# Nanobody substitutions against the NTR domain of mouse Secreted frizzled-related protein 5

The surface this nanobody covers, on the NTR domain of mouse Secreted frizzled-related protein 5, has two main parts. One is a helix bearing phenylalanines and lysines, and the other is a strand with lysine-rich surroundings.

Target sequence: CAQCEMEHSADGLMEQMCSSDFVVKMRIKEIKIDNGDRKLIGAQKKKKLLKAGPLKRKDTKKLVLHMKNGASCPCPQLDNLTGSFLVMGRKVEGQLLLTAVYRWDKKNKEMKFAVKFMFSYPC

Starting nanobody: QVQLQESGGGLVQAGGSLRLSCAASGRTISNFPLGWYRQAPGKEREFVATIDSGGDTLYADSVKGRFTISRDNAKNTVYLQMNSLKPEDTAVYYCAAVRIYESSGDGRLVTATVYWGQGTQVTVSS

Computed backbone of the complex, before any changes:
């Protein structure tokens, strides 16, 4: 499943950010399974909206991202929900669909560069 | 508020070297992420090299080992040393400075202003 395939380079991360409508650094409170799908429910606090896209500031209070057929998707970065995540998505017909999810690692230079330089990266 | 001016471009033979400079005026850029980008005719602008405020660097695979980005905060200037130049390096080179803004409070919003230079032509002949 593409949502859980890891890009390790800043170039690859910035390309994923380009192809996503929004990018949020957030904690994930819980994951629910619904008819083969996964719902990633964001925690209320400690959100940073890195690329707003179609999201307004008020929308970030209750972020729910959907993974179609996500229950059958191996996604080892989601086995432990401690810490923060870099979450990318697309808004389709009122739903927020997950396009990529990465565990935030403050020691990861590629990830730190991607969030600083995404603003000048040519999409 | 911030003006960026590139210099050092020109015509050079393959295998040669050039050093690009980008001087900023209007405001110090010592706290800004800085970068070099390039655009060949008929192609999209592409990332070349970046340097953050702490001096950490990142390079595109196509230039790694041949190009070196550096900054001189006292001179408010960023440089690109280009060695072992190839005809494929022919492009207009742009510098950029990224000024990042973060709002406070819950649901923090990150935005940025990107300042671009006007570009300098680099032509590598075979």
């Amino acid at each position: 499943c593409a949502q859980c395939e890891m890009e390790h380079s800043a170039d690859g991360l910035m390309e994923q950010m380009c192809s996503s409508d929004f990018v949020v650094k957030m904690r994930i409170k819980e994951i629910k399974i619904d008819n083969g799908d996964r719902k990633l429910i964001g925690a209320q606090k400690k959100k940073k909206l890195l690329k707003a896209g179609p999201l307004k500031r008020k929308d970030t209070k209750k972020l729910v991202l959907h993974m179609k057929n996500g229950a059958s998707c191996p996604c080892p970065q989601l086995d432990n929900l401690t810490g923060s995540f870099l979450v990318m998505g697309r808004k389709v017909e009122g739903q927020l669909l997950l396009t990529a999810v990465y565990r935030w690692d403050k020691k990861n230079k590629e990830m730190k560069f991607a969030v600083k330089f995404m603003f000048s990266y040519p999409c | 508020q911030v003006q960026l001016q590139e210099s050092g471009g020109g015509l050079v033979q393959a295998g040669g070297s050039l050093r690009l400079s980008c001087a900023a005026s209007g405001r110090t850029i010592s706290n800004f992420p800085l970068g070099w980008y390039r655009q060949a005719p008929g192609k999209e602008r592409e990332f070349v090299a970046t340097i953050d405020s702490g001096g950490d660097t990142l390079y595109a695979d196509s230039v790694k080992g041949r190009f070196t980005i550096s900054r001189d905060n006292a001179k408010n200037t960023v440089y690109l040393q280009m060695n072992s130049l190839k005809p494929e390096d022919t492009a207009v080179y742009y510098c950029a400075a990224v000024r990042i803004y973060e709002s406070s409070g819950d649901g923090r919003l990150v935005t940025a202003t990107v300042y671009w230079g006007q570009g300098t032509q680099v032509t590598v002949s075979s």

All structures and binding changes here come from a computational model, with nothing measured at the bench. Numbering runs sequentially along each chain, and residues belong to the nanobody unless assigned to the target.

## Pro33Leu

What happens when leucine replaces this CDR1 proline?

Prediction: Pro33Leu is a far poorer predicted binder than the start, which remains the current lead. Proline rests against target Phe117. Leucine also reaches target Lys116, but Tyr37 and Val98 lose their packing against target Ser120 and Phe119, respectively. The larger side chain may shift how the nanobody sits on the helix.

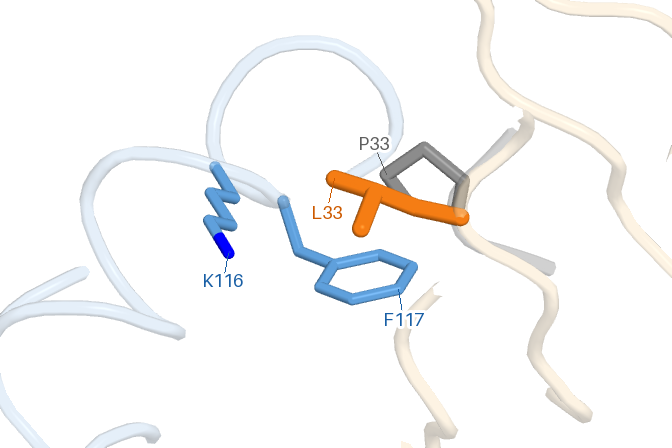
Pro33Leu, with the old side chain gray, the new one orange, and target Lys116 and Phe117 blue. In every panel, a dashed line is a polar contact in that particular model; the text goes by what most predictions agree on, which may be fewer bonds.

## Asp52Val/Gly105Gln

How does a valine in CDR2 fare alongside a glutamine in CDR3?

Prediction: Asp52Val/Gly105Gln is much less likely to bind, by the model. In the current lead, Asp52 forms a salt bridge with target Lys116, and Gly105 grazes target Arg57. Removing the bridge may matter, but the mutant cannot be placed reliably, so its contacts offer no explanation.

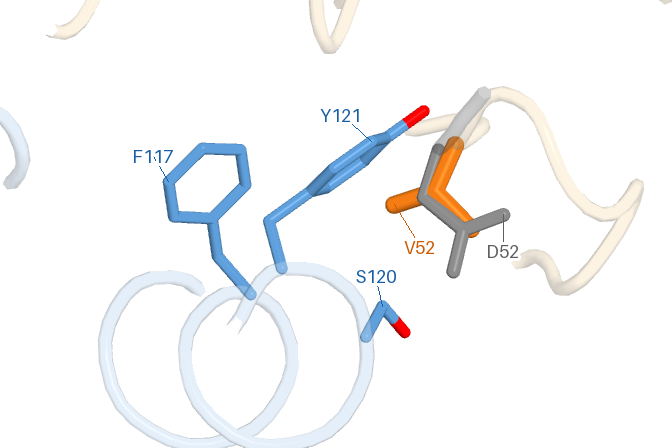
Asp52Val, with the old binder overlaid on the new pose, near target Phe117, Ser120 and Tyr121.

## Pro33Phe/Leu34Met/Gly107Asp

What follows from two CDR1 substitutions and an aspartate in CDR3?

Prediction: Pro33Phe/Leu34Met/Gly107Asp underperforms in silico. Asp107 gains a salt bridge to target Lys47, while residue 34 stays marginal. Phe33 adds contact with target Lys116, which loses both its bridge to Asp52 and its packing with Ile100. Bulk at 33 is again a suspect, though its effect is not isolated.

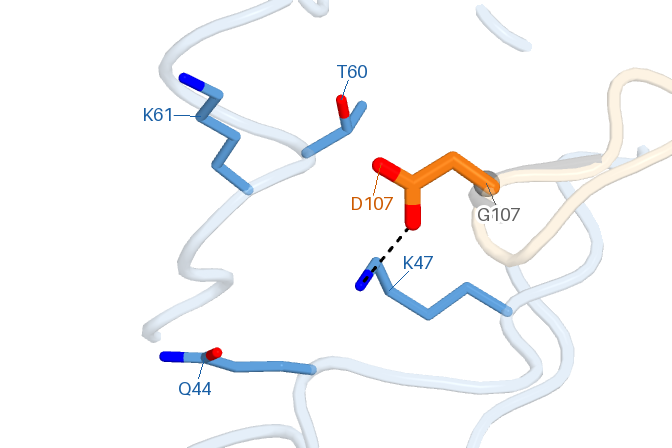
Gly107Asp among target Gln44, Lys47, Thr60 and Lys61.

## Thr50Ala/Arg108Tyr

What comes of shortening residue 50 and making 108 aromatic?

Prediction: Thr50Ala/Arg108Tyr is predicted to boost binding and becomes the current lead. Ala50 touches target Phe113 as well as Phe117. Tyr108 keeps the backbone hydrogen bond to target Leu49, loses that to target Lys47, and leans on target Arg57. Removing arginine's positive charge beside target Lys48 plausibly relieves repulsion, but either substitution could carry the gain.

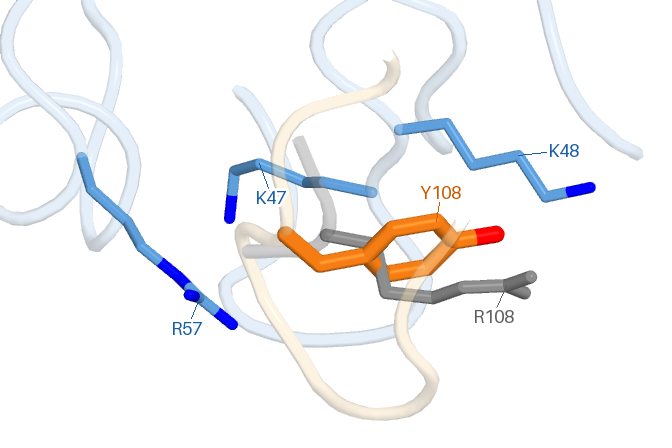
Arg108Tyr beside target Lys47, Lys48 and Arg57.

## Pro33Asn/Tyr108Glu/Leu109Trp

How do asparagine, glutamate and tryptophan work together here?

Prediction: Pro33Asn/Tyr108Glu/Leu109Trp is predicted to bind more weakly than the current lead. Asn33 keeps proline's partners, and Trp109 extends beyond target Leu49 and Ala52 to Arg57 and Thr60. Meanwhile Glu108 lacks tyrosine's contact with target Arg57, and Val98 and Val110 lose some packing. The contacts do not single out a cause.

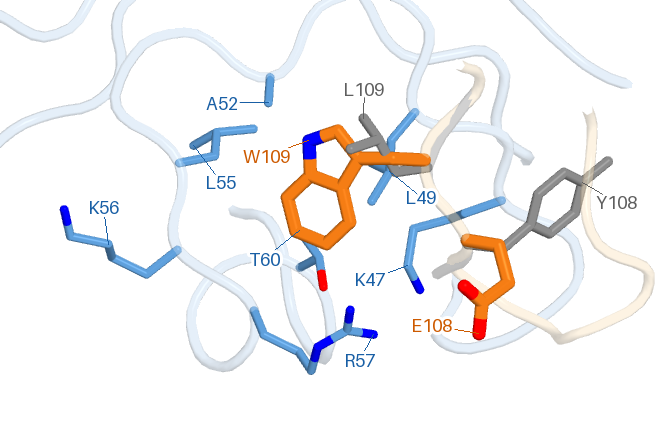
Leu109Trp and Tyr108Glu near target Lys47, Leu49, Ala52, Arg57 and Thr60.

## Tyr108Glu

What does the glutamate do alone?

Prediction: Tyr108Glu leaves predicted binding about the same and is not kept. The backbone bond to target Leu49 persists, and the contact with target Arg57 now includes a salt bridge. That attraction may only just repay the cost of taking water away from the charges.

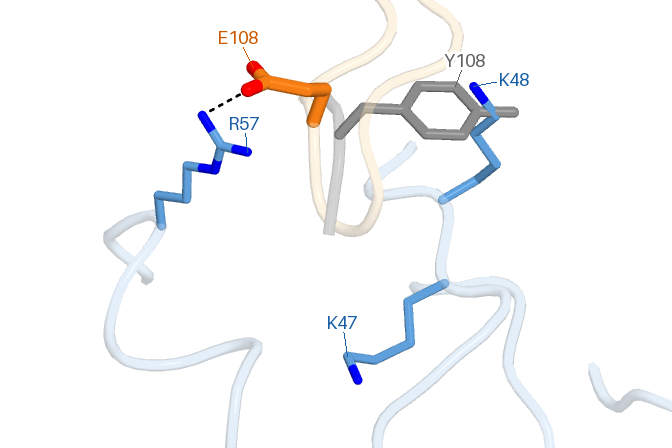
Tyr108Glu with target Lys47, Lys48 and Arg57.

## Asp106Trp/Leu109Ile

What if CDR3 takes tryptophan at 106 and isoleucine at 109?

Prediction: Asp106Trp/Leu109Ile roughly matches the current lead in silico and does not replace it. Residue 106 trades target Lys45 and Lys46 for target Arg57 and Lys61. Ile109 only brushes target Leu49, giving up leucine's packing there and on target Ala52. Gains and losses may cancel.

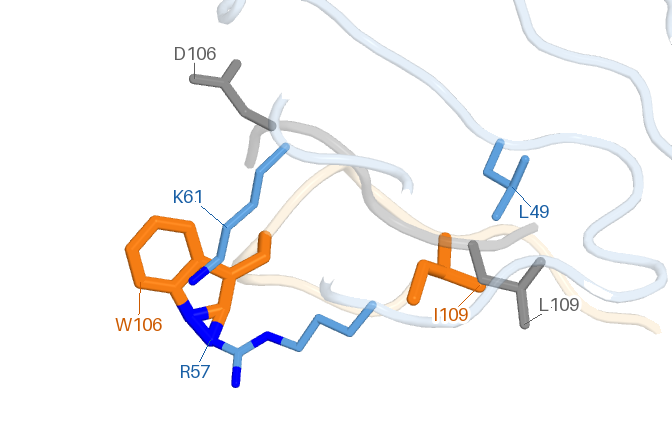
Asp106Trp and Leu109Ile, with the old binder overlaid on the new pose, near target Leu49, Arg57 and Lys61.

## Pro33Asn

How does the asparagine fare by itself?

Prediction: Pro33Asn is a comparable predicted binder, so the current lead stands. Like proline, asparagine lies against target Lys116 and Phe117, although Val98, Val110 and Val114 shed some contact. A compact, neutral side chain seems acceptable here.

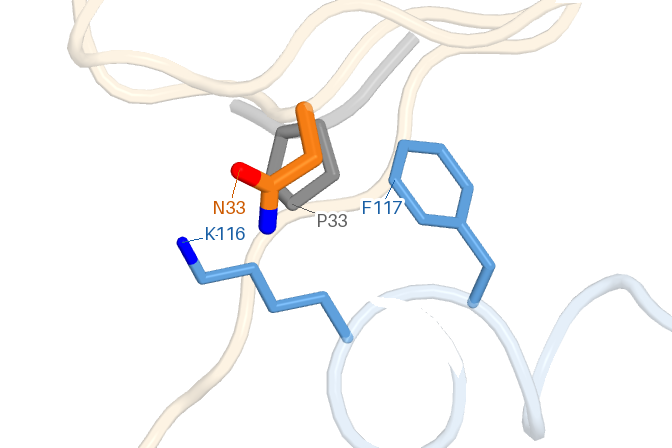
Pro33Asn against target Lys116 and Phe117.

## Pro33Asn/Gly107Val/Leu109Trp

What happens when Asn33 and Trp109 come with valine at 107?

Prediction: Pro33Asn/Gly107Val/Leu109Trp outperforms the current lead in silico and takes its place. Val107 settles against target Lys47 and Thr60, which glycine hardly reaches. Trp109 keeps target Leu49 and Ala52 and adds target Lys56, Arg57 and Thr60, while Asn33 retains proline's contacts. Since Asn33 alone changes little, fuller CDR3 packing is the likely source of the gain.

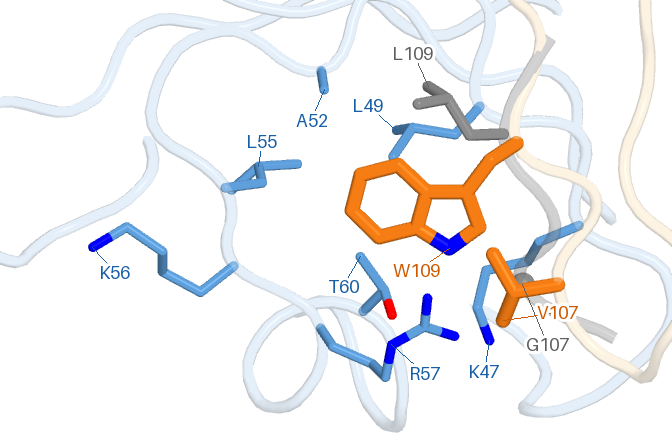
Leu109Trp and Gly107Val with target Lys47, Leu49, Ala52, Lys56, Arg57 and Thr60.

## Ala50Thr/Gly54Asp/Tyr108Glu

What is the effect of restoring Thr50 while adding two acidic residues?

Prediction: Ala50Thr/Gly54Asp/Tyr108Glu is about as likely to bind, by the model, and is not carried forward. Glu108 adds a salt bridge to target Lys48, and residue 54 has no stable partner before or after. Thr50 keeps alanine's contacts, but Asn33 and Asp52 lose packing on the target helix, which may offset the bridge.

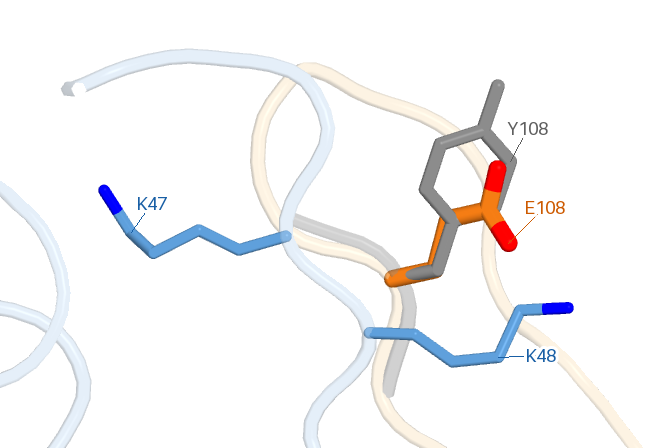
Tyr108Glu next to target Lys47 and Lys48.

## Ala50Thr/Val107Asp

And if Thr50 is paired with aspartate at 107?

Prediction: Ala50Thr/Val107Asp is predicted to diminish binding sharply. Asp107 forms a salt bridge with target Lys61 but abandons valine's packing on target Lys47 and Thr60. Residue 50 loses target Phe113. The previous mutant carries Thr50 without a net loss, so suspicion falls mainly on Asp107, though both may contribute.

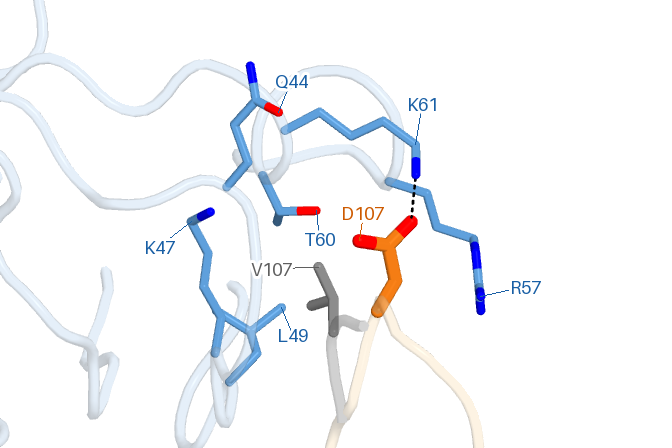
Val107Asp among target Lys47, Arg57, Thr60 and Lys61.

## Tyr108Glu between Val107 and Trp109

What does this single substitution do with its present neighbours?

Prediction: With Tyr108Glu, the nanobody is predicted to bind more tightly, and this mutant becomes the current lead. Like tyrosine, glutamate bonds through its backbone to target Lys47 and Leu49 and lies against target Lys48. No new contact explains the gain, though general attraction to this basic patch might.

This mutant differs from the weaker predicted binder Pro33Asn/Tyr108Glu/Leu109Trp only by Val107, which isolates valine's benefit in this setting. Valine may steady the loop so that the charge becomes useful.

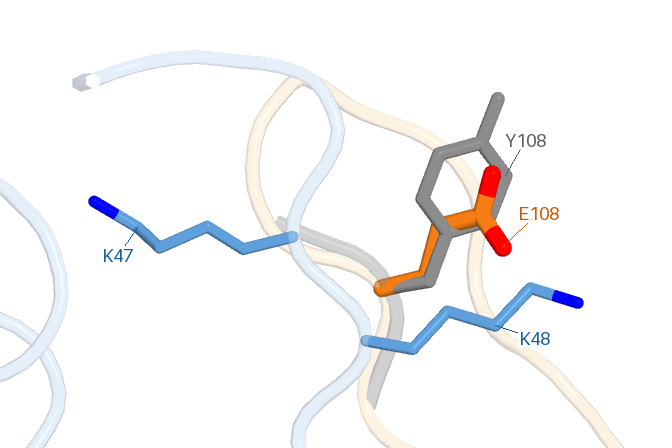
Tyr108Glu alongside target Lys47 and Lys48.

## Ala50Thr/Leu58Tyr

How does CDR2 respond to two larger, hydroxyl-bearing side chains?

Prediction: Ala50Thr/Leu58Tyr is a poorer predicted binder than the current lead. Tyr58 keeps target Phe113, leaves target Lys109, and hydrogen-bonds to target Glu110 and the backbone of target Ala10. Thr50 retains alanine's partners, but Asn33, Arg45 and Asp52 each lose packing. The new bonds apparently fail to compensate, and neither substitution can be blamed alone.

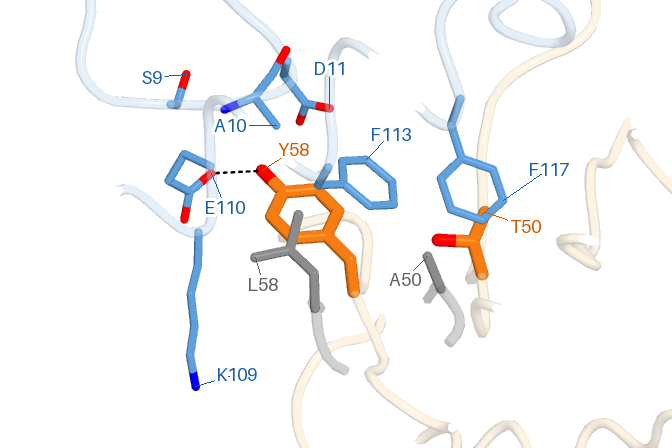
Leu58Tyr and Ala50Thr near target Ala10, Lys109, Glu110, Phe113 and Phe117.

## Asn33Asp/Thr111Asp

What do aspartates at 33 and 111 bring?

Prediction: Asn33Asp/Thr111Asp underperforms in silico and is set aside. Asp33 stays on target Phe117 and forms a salt bridge with target Lys116, which loses its packing with Ile100. Residue 111 goes from no stable contact to skimming target Phe119. Negative charge seems to help only in particular places, even on a basic target.

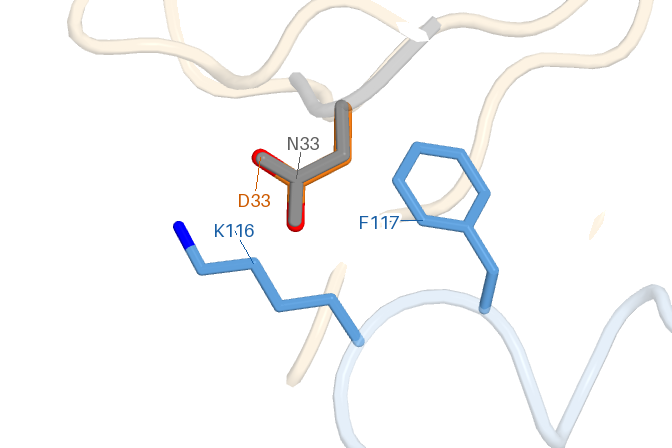
Asn33Asp beside target Lys116 and Phe117.

## Pro33Asn/Thr50Ala/Gly107Val/Arg108Glu/Leu109Trp

The best design overall carries these five substitutions. It is a far better predicted binder than the start, with a confidently modelled interface.

Final sequence: QVQLQESGGGLVQAGGSLRLSCAASGRTISNFNLGWYRQAPGKEREFVAAIDSGGDTLYADSVKGRFTISRDNAKNTVYLQMNSLKPEDTAVYYCAAVRIYESSGDVEWVTATVYWGQGTQVTVSS

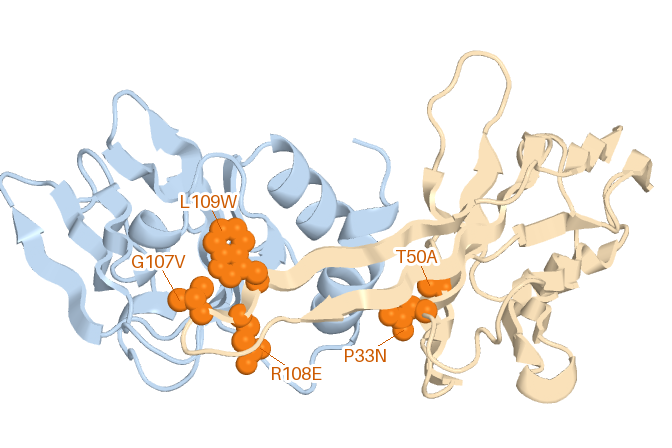
The final complex, with the target pale blue, the binder pale orange, and side chains that differ from the start as orange spheres.

## What this target wants from a binder

Along the target strand, the predictions favor a CDR3 whose residues 106, 108 and 110 pair backbone to backbone with target Lys46, Lys47 and Leu49. Valine at 107, glutamate at 108 and a broad aromatic at 109 do best in combination, with Glu102 pairing with target Lys48.

On the helix, they favor compact, neutral residues at 33 and 50 against target Phe113, Lys116 and Phe117, flanked by Asp52 and Asp56 bridging to target Lys116 and Lys109. Hydrophobic Leu58 covers target Phe113, while Ile100, Val110, Ala112 and Val114 surround target Phe119. Framework Tyr37 and Trp116 meet target Ser120.

The predictions disfavor bulky hydrophobic residues at 33. Judging only from combined substitutions, they also caution against aspartate at 33 or 107, arginine at 108, enlarging 50 and 58 together, and removing Asp52. A new salt bridge or hydrogen bond is generally a poor predicted trade when it costs existing packing.